User: Which surface does this minibinder cover on its target, a surface-adhesin protein E-like domain-containing protein from Pasteurellaceae?

Target sequence: MKKVFLSCAMILALNACTSQHSQMVDLVTPKEPAEGFVQVLAEKDYYIDSASIWIDNQSPEVINFDMVTNLSKGQLGFKDHPNEIGKSIRSHKNVNCKTNTYSRTGEMVYSRFWGEGVELKRHRQLYKTTDIIEGSSLDTVAKVMCANFYRPQAPK

Starting binder: SLEEIYRRKSKENTILTLIVARKNGMSHKVTVNLAKKLRAALDKAMYEMSKTDSPEEREAILAKNEKEKKKIVAQAIKASKEEKKRLAAAQ

Here is the predicted structure of the unmutated complex.
Amino acid sequence: MKKVFLSCAMILALNACTSQHSQMVDLVTPKEPAEGFVQVLAEKDYYIDSASIWIDNQSPEVINFDMVTNLSKGQLGFKDHPNEIGKSIRSHKNVNCKTNTYSRTGEMVYSRFWGEGVELKRHRQLYKTTDIIEGSSLDTVAKVMCANFYRPQAPK
Amino acid sequence: SLEEIYRRKSKENTILTLIVARKNGMSHKVTVNLAKKLRAALDKAMYEMSKTDSPEEREAILAKNEKEKKKIVAQAIKASKEEKKRLAAAQ
Repeated sequence: MKKVFLSCAMILALNACTSQHSQMVDLVTPKEPAEGFVQVLAEKDYYIDSASIWIDNQSPEVINFDMVTNLSKGQLGFKDHPNEIGKSIRSHKNVNCKTNTYSRTGEMVYSRFWGEGVELKRHRQLYKTTDIIEGSSLDTVAKVMCANFYRPQAPK
Repeated sequence: SLEEIYRRKSKENTILTLIVARKNGMSHKVTVNLAKKLRAALDKAMYEMSKTDSPEEREAILAKNEKEKKKIVAQAIKASKEEKKRLAAAQ
């Protein structure tokens, strides 16, 4: 009776194990920032992509930019891209210079470092506006962005 | 166009500010002040370029701005060192 139960359970466990999903692969992340990338957290491969910075002239207080994380654990198992490795995450973000708030509107996995190559997955994010904590690294980034890009318009 | 130059130079100033701040361990206050001074110098260059259509004159104005940015960065690094000395003495 015990041996029959073990055999059935082992067969079922093997079938579940053969239903493979994403695994991780160790990667060596780049030592030097790619051109136009600036590291914002010393302990992480977390960068601003300066080429991604843009302002809508209709909303000059809102500075849009991408942040990129290079992955030391490459992602696998993308259904539409079975031979690709997820090497970086690109996050679409903005800061509002009038309200001192921040939001994240998109997050994508890419097949190359630096948020480049094929977009392998898009993670839906609930739009969320968050107060920027004074003195944080994000606050410094936001204030630098605002000092360099925010051009207040004259009252109409 | 001047708008394209301004956008490009604003991106360069953002990169420069963040790189210099990280390399020198600058405080939030010193970092933001560096960004503001670089912006003021760029706005001055943009104003000067708005007074001429000459590509040679605009190139000279941009070269002058690059020299001024180097002075602004050097002053910010000095200000960062002085701030660190003051804070250490207060402990």

Advisor: It covers the target helix from Asp139 to Phe149, the following loop with Tyr150 and Arg151, and nearby residues including Val38, Gln39 and Ile53. The binder's first and second helices make the contacts. All structures and binding outcomes here are predictions from modeled complexes, not measurements. Each variant is compared with the reference, the best design so far.

User: Does changing the binder's threonine 31 to tryptophan and arginine 39 to valine make it stick better?

Advisor: No, predicted binding is far worse. In the starting design's second helix, Thr31 rests on target Thr140, and Arg39 hydrogen bonds to the backbone of target Ala147 and Tyr150. The variant cannot be placed reliably. Tryptophan may crowd the interface and valine cannot make those bonds, but their effects are not separable.

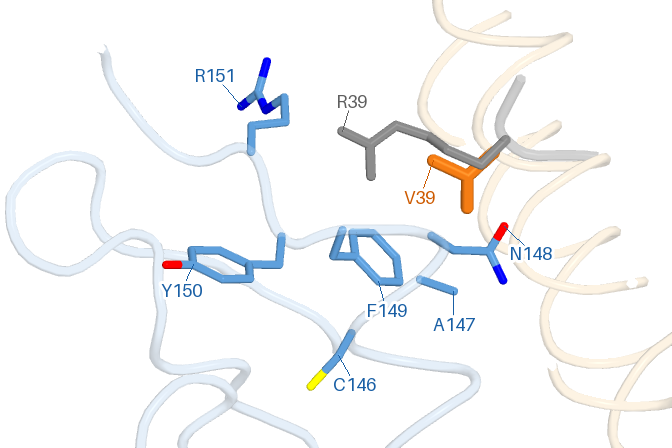
Arginine 39 to valine, overlaid on the earlier pose near target Ala147 and Tyr150, with the old side chain gray, the new orange and target residues blue. In every panel, a dashed line is a polar contact in that particular model; the text goes by what most predictions agree on, which may be fewer bonds.

User: Should I prioritize serine 10 to alanine with lysine 29 to glutamate?

Advisor: Yes, predicted binding rises, and this becomes the reference. In the first helix, Ser10 hydrogen bonds to target Asn148's backbone and touches Phe149. Ala10 lies against both, while binder Tyr6 takes up a bond to that backbone. Alanine may suit this partly nonpolar spot, but position 29 could also contribute, despite making no steady contact either way.

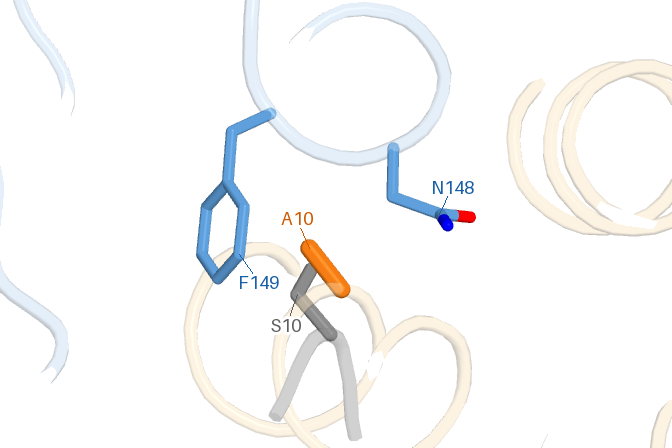
Serine 10 to alanine, with target Asn148 and Phe149.

User: Do arginine 7 to lysine and leucine 18 to glycine impair binding?

Advisor: Yes, predicted binding is badly impaired, and the pose changes. Arg7 hydrogen bonds to target Asn57, while Lys7 finds no steady partner. Leu18 covers target Val144, while Gly18 only grazes Val38. Glycine removes a hydrophobic side chain and may loosen the first helix, though both changes could matter.

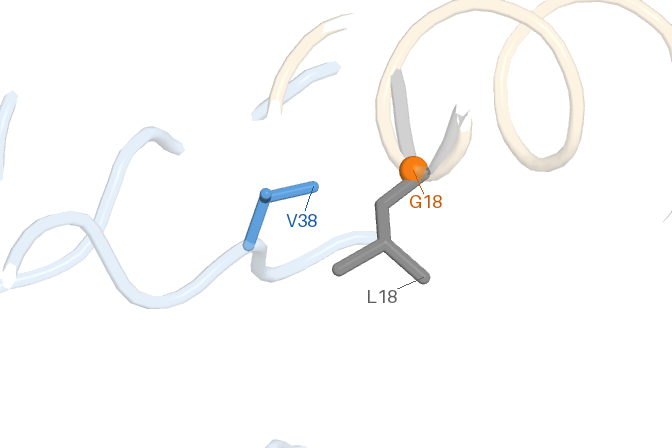
Leucine 18 to glycine near target Val38, with the old binder overlaid on the new pose.

User: Is the target bound less tightly after tyrosine 6 to phenylalanine and leucine 18 to valine?

Advisor: No, about equally tightly in the prediction, so the reference stays. Phe6 keeps the contact with target Arg151 but lacks the hydroxyl for bonding to Asn148, whose backbone now bonds to binder Arg39. Position 18 trades target Val144 for Val38, so a smaller hydrophobic residue seems tolerable here.

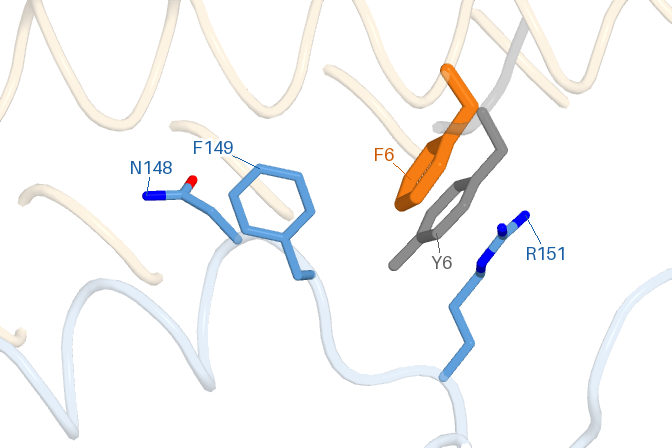
Tyrosine 6 to phenylalanine, with target Asn148, Phe149 and Arg151.

User: Does threonine 14 to phenylalanine make the binder stick better?

Advisor: Yes, it improves predicted binding and is carried forward into the reference. From the first helix, Thr14 reaches just Phe149 on the target. Phe14 nestles among Ile48, Ile53, Val144, Met145, Asn148 and Phe149, and its backbone hydrogen bonds to Asn148. The ring probably fills a hydrophobic pocket that the small, polar threonine leaves open, outweighing the loss of binder Arg7's bond to target Asn57.

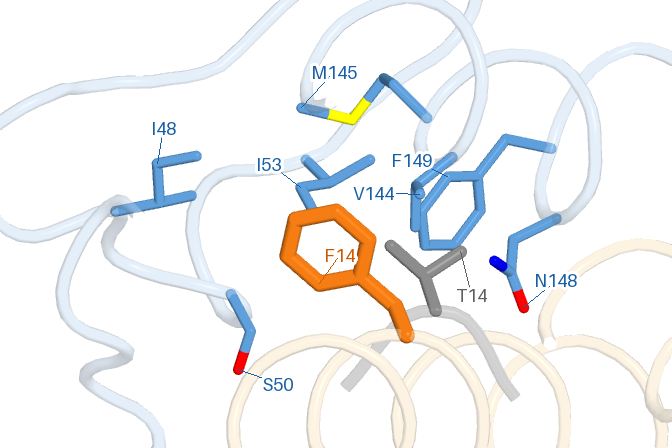
Threonine 14 to phenylalanine, with target Ile48, Ile53, Val144, Met145, Asn148 and Phe149.

User: Should I prioritize tyrosine 6 to phenylalanine with arginine 39 to glutamine?

Advisor: No, predicted binding falls. Position 6 still leans on target Arg151. Gln39 touches target Ala147 and Asn148 but loses arginine's backbone bonds, and binder Phe14 loses hold of Asn148. Arg151's salt bridge moves from binder Glu3 to Asp43. Since Phe6 is tolerated in an earlier pairing, glutamine is the likelier cause.

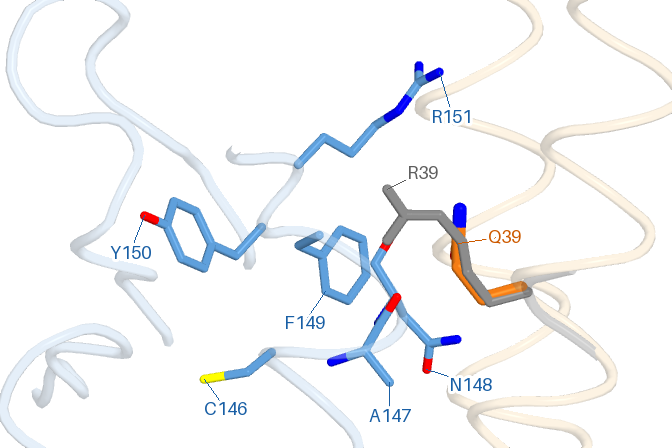
Arginine 39 to glutamine, with target Cys146 through Arg151.

User: Do glutamate 3 to serine and tyrosine 6 to histidine impair binding?

Advisor: No, predicted binding is left about intact. Ser3 gives up the salt bridge to target Arg151, while His6 keeps tyrosine's contact with that arginine and adds a hydrogen bond. One may offset the other, or the bridge may matter little.

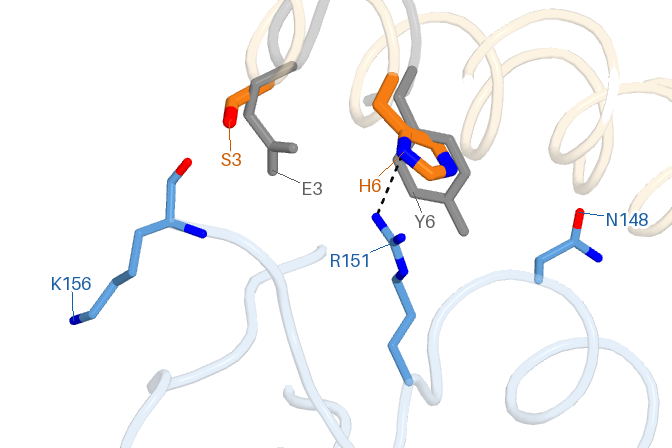
Tyrosine 6 to histidine and glutamate 3 to serine, with target Asn148, Arg151 and Lys156.

User: Is the target held less tightly after methionine 46 to isoleucine?

Advisor: No, the predicted hold is about the same. Neither side chain at this second-helix position touches the target steadily, which probably explains it.

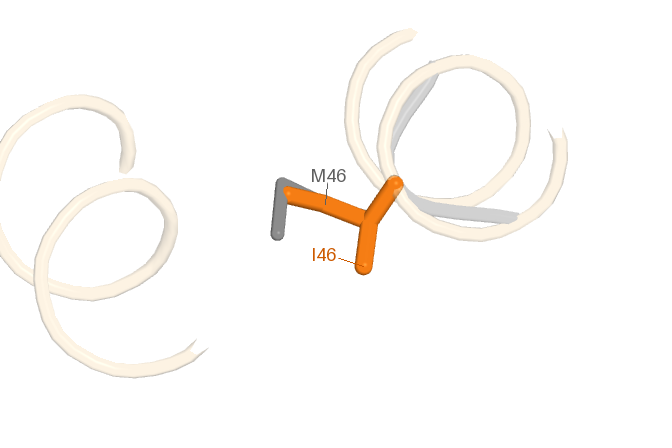
Methionine 46 to isoleucine, with no target residue close enough to draw.

User: Does arginine 22 to lysine improve binding?

Advisor: No, predicted binding stays roughly where it is. Lys22, in the first helix, still lies against target Gln39 but loses arginine's hydrogen bond to it. Binder Phe14's backbone bond to target Asn148 also goes, so neither bond appears essential.

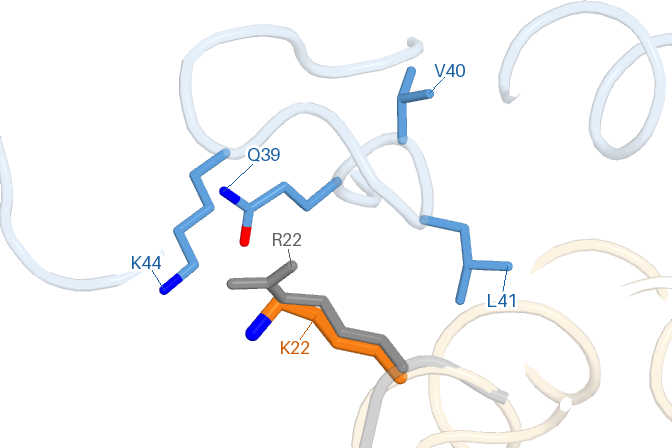
Arginine 22 to lysine, with target Gln39, Val40, Leu41 and Lys44.

User: Should I prioritize lysine 11 to isoleucine with arginine 39 to methionine?

Advisor: No, predicted binding falls sharply, and no dependable pose emerges. In the reference, Lys11 lies along target Phe149 and Arg39 bonds to the target backbone. Methionine is long but cannot donate those hydrogen bonds. That may explain the drop, although the branched Ile11 could share the blame.

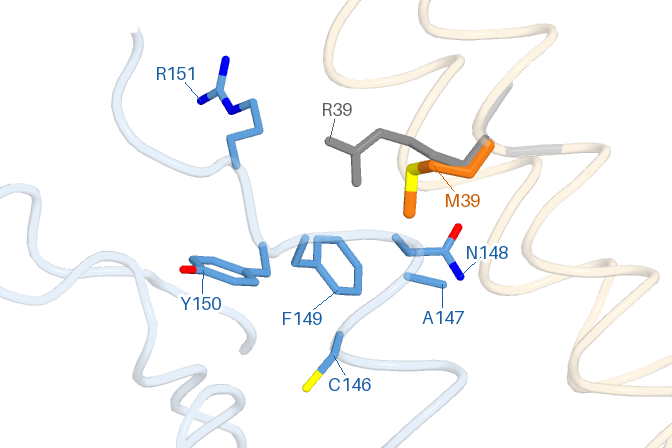
Arginine 39 to methionine, overlaid on the earlier pose near target Ala147 and Tyr150.

User: Does leucine 18 to methionine impair binding?

Advisor: No, predicted binding is essentially intact. Both side chains touch target Val38 and Val144, suggesting that this patch needs hydrophobic cover more than one exact shape.

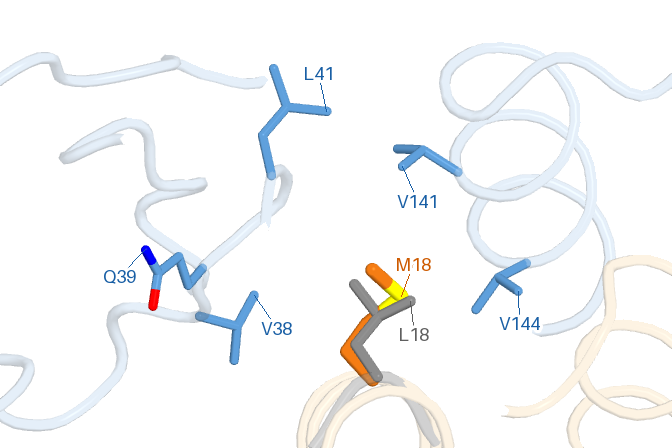
Leucine 18 to methionine, with target Val38, Leu41 and Val144.

User: Is the target bound less tightly after glutamate 3 to lysine and arginine 39 to glutamine?

Advisor: Yes, less tightly in the prediction. Lys3 reverses the charge and loses the salt bridge to target Arg151, which pairs with binder Asp43 instead. Gln39 touches target Asn148 without arginine's backbone bonds, and binder Phe14 again loses Asn148. Both Gln39 variants do worse, which points to that change without isolating it.

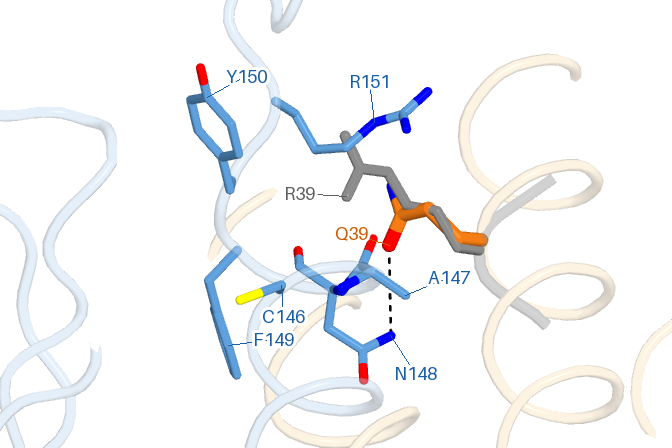
Arginine 39 to glutamine, with target Cys146 through Arg151.

User: Does lysine 37 to asparagine make the binder stick better?

Advisor: No, predicted binding hardly moves. This second-helix position has no lasting target contact before or after, so its charge seems unimportant.

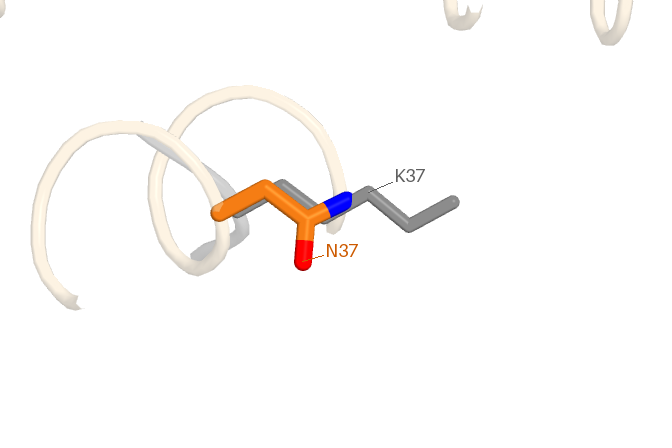
Lysine 37 to asparagine, with no target residue within drawing range.

User: Should I prioritize asparagine 13 to phenylalanine?

Advisor: There is no particular reason to, as predicted binding is about unchanged. Both residues only brush target Asn148. Although it neighbors binder Phe14, this ring apparently has no pocket to enter.

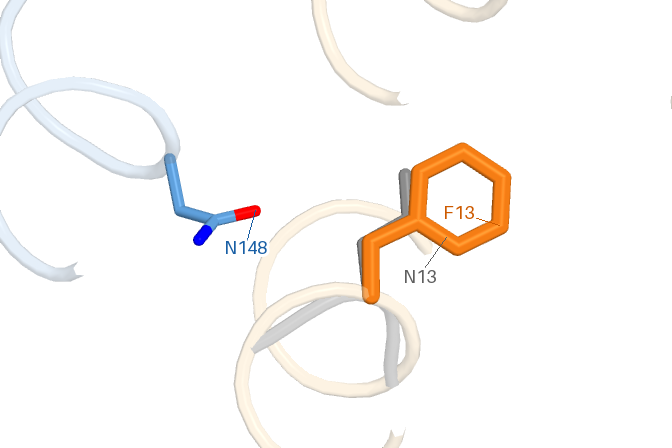
Asparagine 13 to phenylalanine, with target Asn148.

User: Do threonine 17 to tyrosine and alanine 35 to methionine impair binding?

Advisor: Yes, predicted binding is severely impaired. Thr17 and Ala35 meet target Val144 from different helices. Tyr17 keeps that contact, but Met35 touches Asn148 instead. Binder Phe14 loses target Asn148, and binder Ile15 loses target Val38. The added bulk probably disturbs a close fit, though neither change is tested alone.

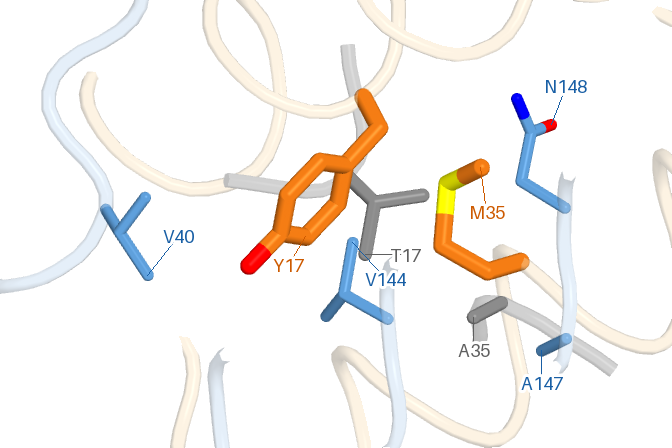
Alanine 35 to methionine and threonine 17 to tyrosine, with target Val144, Ala147 and Asn148.

User: Is the target held less tightly after glutamate 3 to aspartate?

Advisor: No, about equally tightly in the model. Aspartate is shorter but keeps the negative charge and the salt bridge to target Arg151.

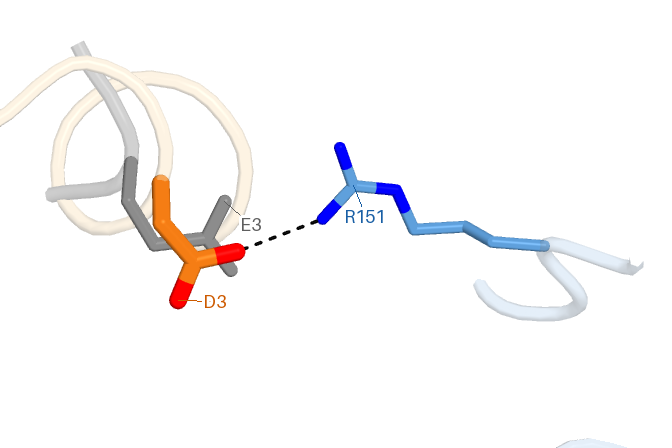
Glutamate 3 to aspartate, with target Arg151.

User: Do tyrosine 6 to glutamine and arginine 39 to tyrosine improve binding?

Advisor: No, predicted binding is far worse. Gln6 scarcely reaches target Arg151, where the ring rests in the reference, and binder Glu3's salt bridge disappears. Tyr39 lies against target Asn148 and Arg151 but makes neither of arginine's backbone bonds. Both changes plausibly weaken this end of the interface.

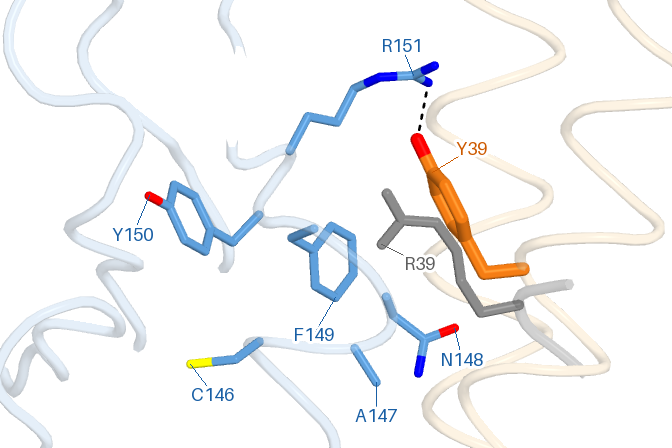
Arginine 39 to tyrosine, with target Cys146 through Arg151.

User: Should I prioritize isoleucine 19 to leucine?

Advisor: Not especially, since predicted binding is much the same. Either first-helix side chain only skims target Val38, so the change in branching probably has little to act on.

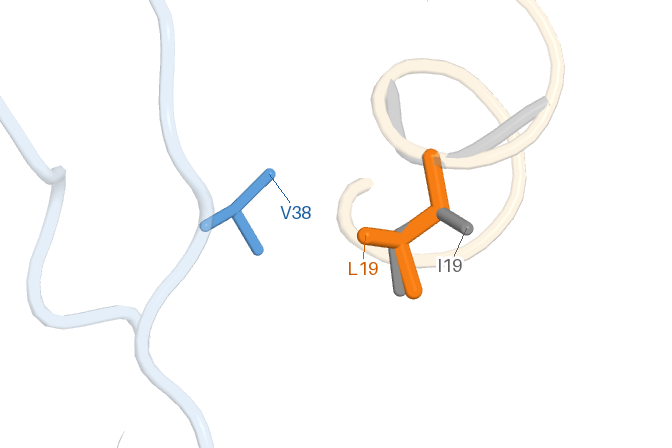
Isoleucine 19 to leucine, with target Val38.

User: Which design is best overall, and what does this target want from a binder?

Advisor: The best combines serine 10 to alanine, lysine 29 to glutamate and threonine 14 to phenylalanine. It is predicted to bind far better than the start, with a confidently modeled interface.

Final binder: SLEEIYRRKAKENFILTLIVARKNGMSHEVTVNLAKKLRAALDKAMYEMSKTDSPEEREAILAKNEKEKKKIVAQAIKASKEEKKRLAAAQ

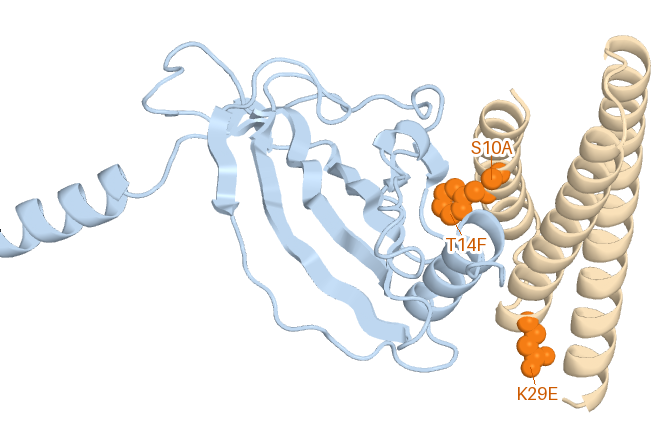
The whole final complex, with the target pale blue, the binder pale orange and side chains that differ from the start as orange spheres.

The predictions favor phenylalanine at binder position 14, in the hydrophobic pocket around target Ile48, Ile53, Met145 and Phe149. This is the only gain traced to a single change. They also favor Ala10 with Glu29, and a hydrophobic residue at 18 beside the target's valines, where leucine, methionine and, in one pairing, valine serve.

Binder Arg39 looks worth keeping for its bonds to the backbone of target Ala147 and Tyr150. Every variant replacing it does worse, though each carries a second change. Near target Arg151, a ring at binder position 6 and an acid at 3 fit well, although the acid can go when His6 is present. The tested changes at binder positions 13, 19, 22, 37 and 46 make little difference.

On the evidence of paired changes, the predictions favor keeping binder positions 17, 31 and 35 small against the target helix, and avoiding glycine at 18 and the loss of Arg39.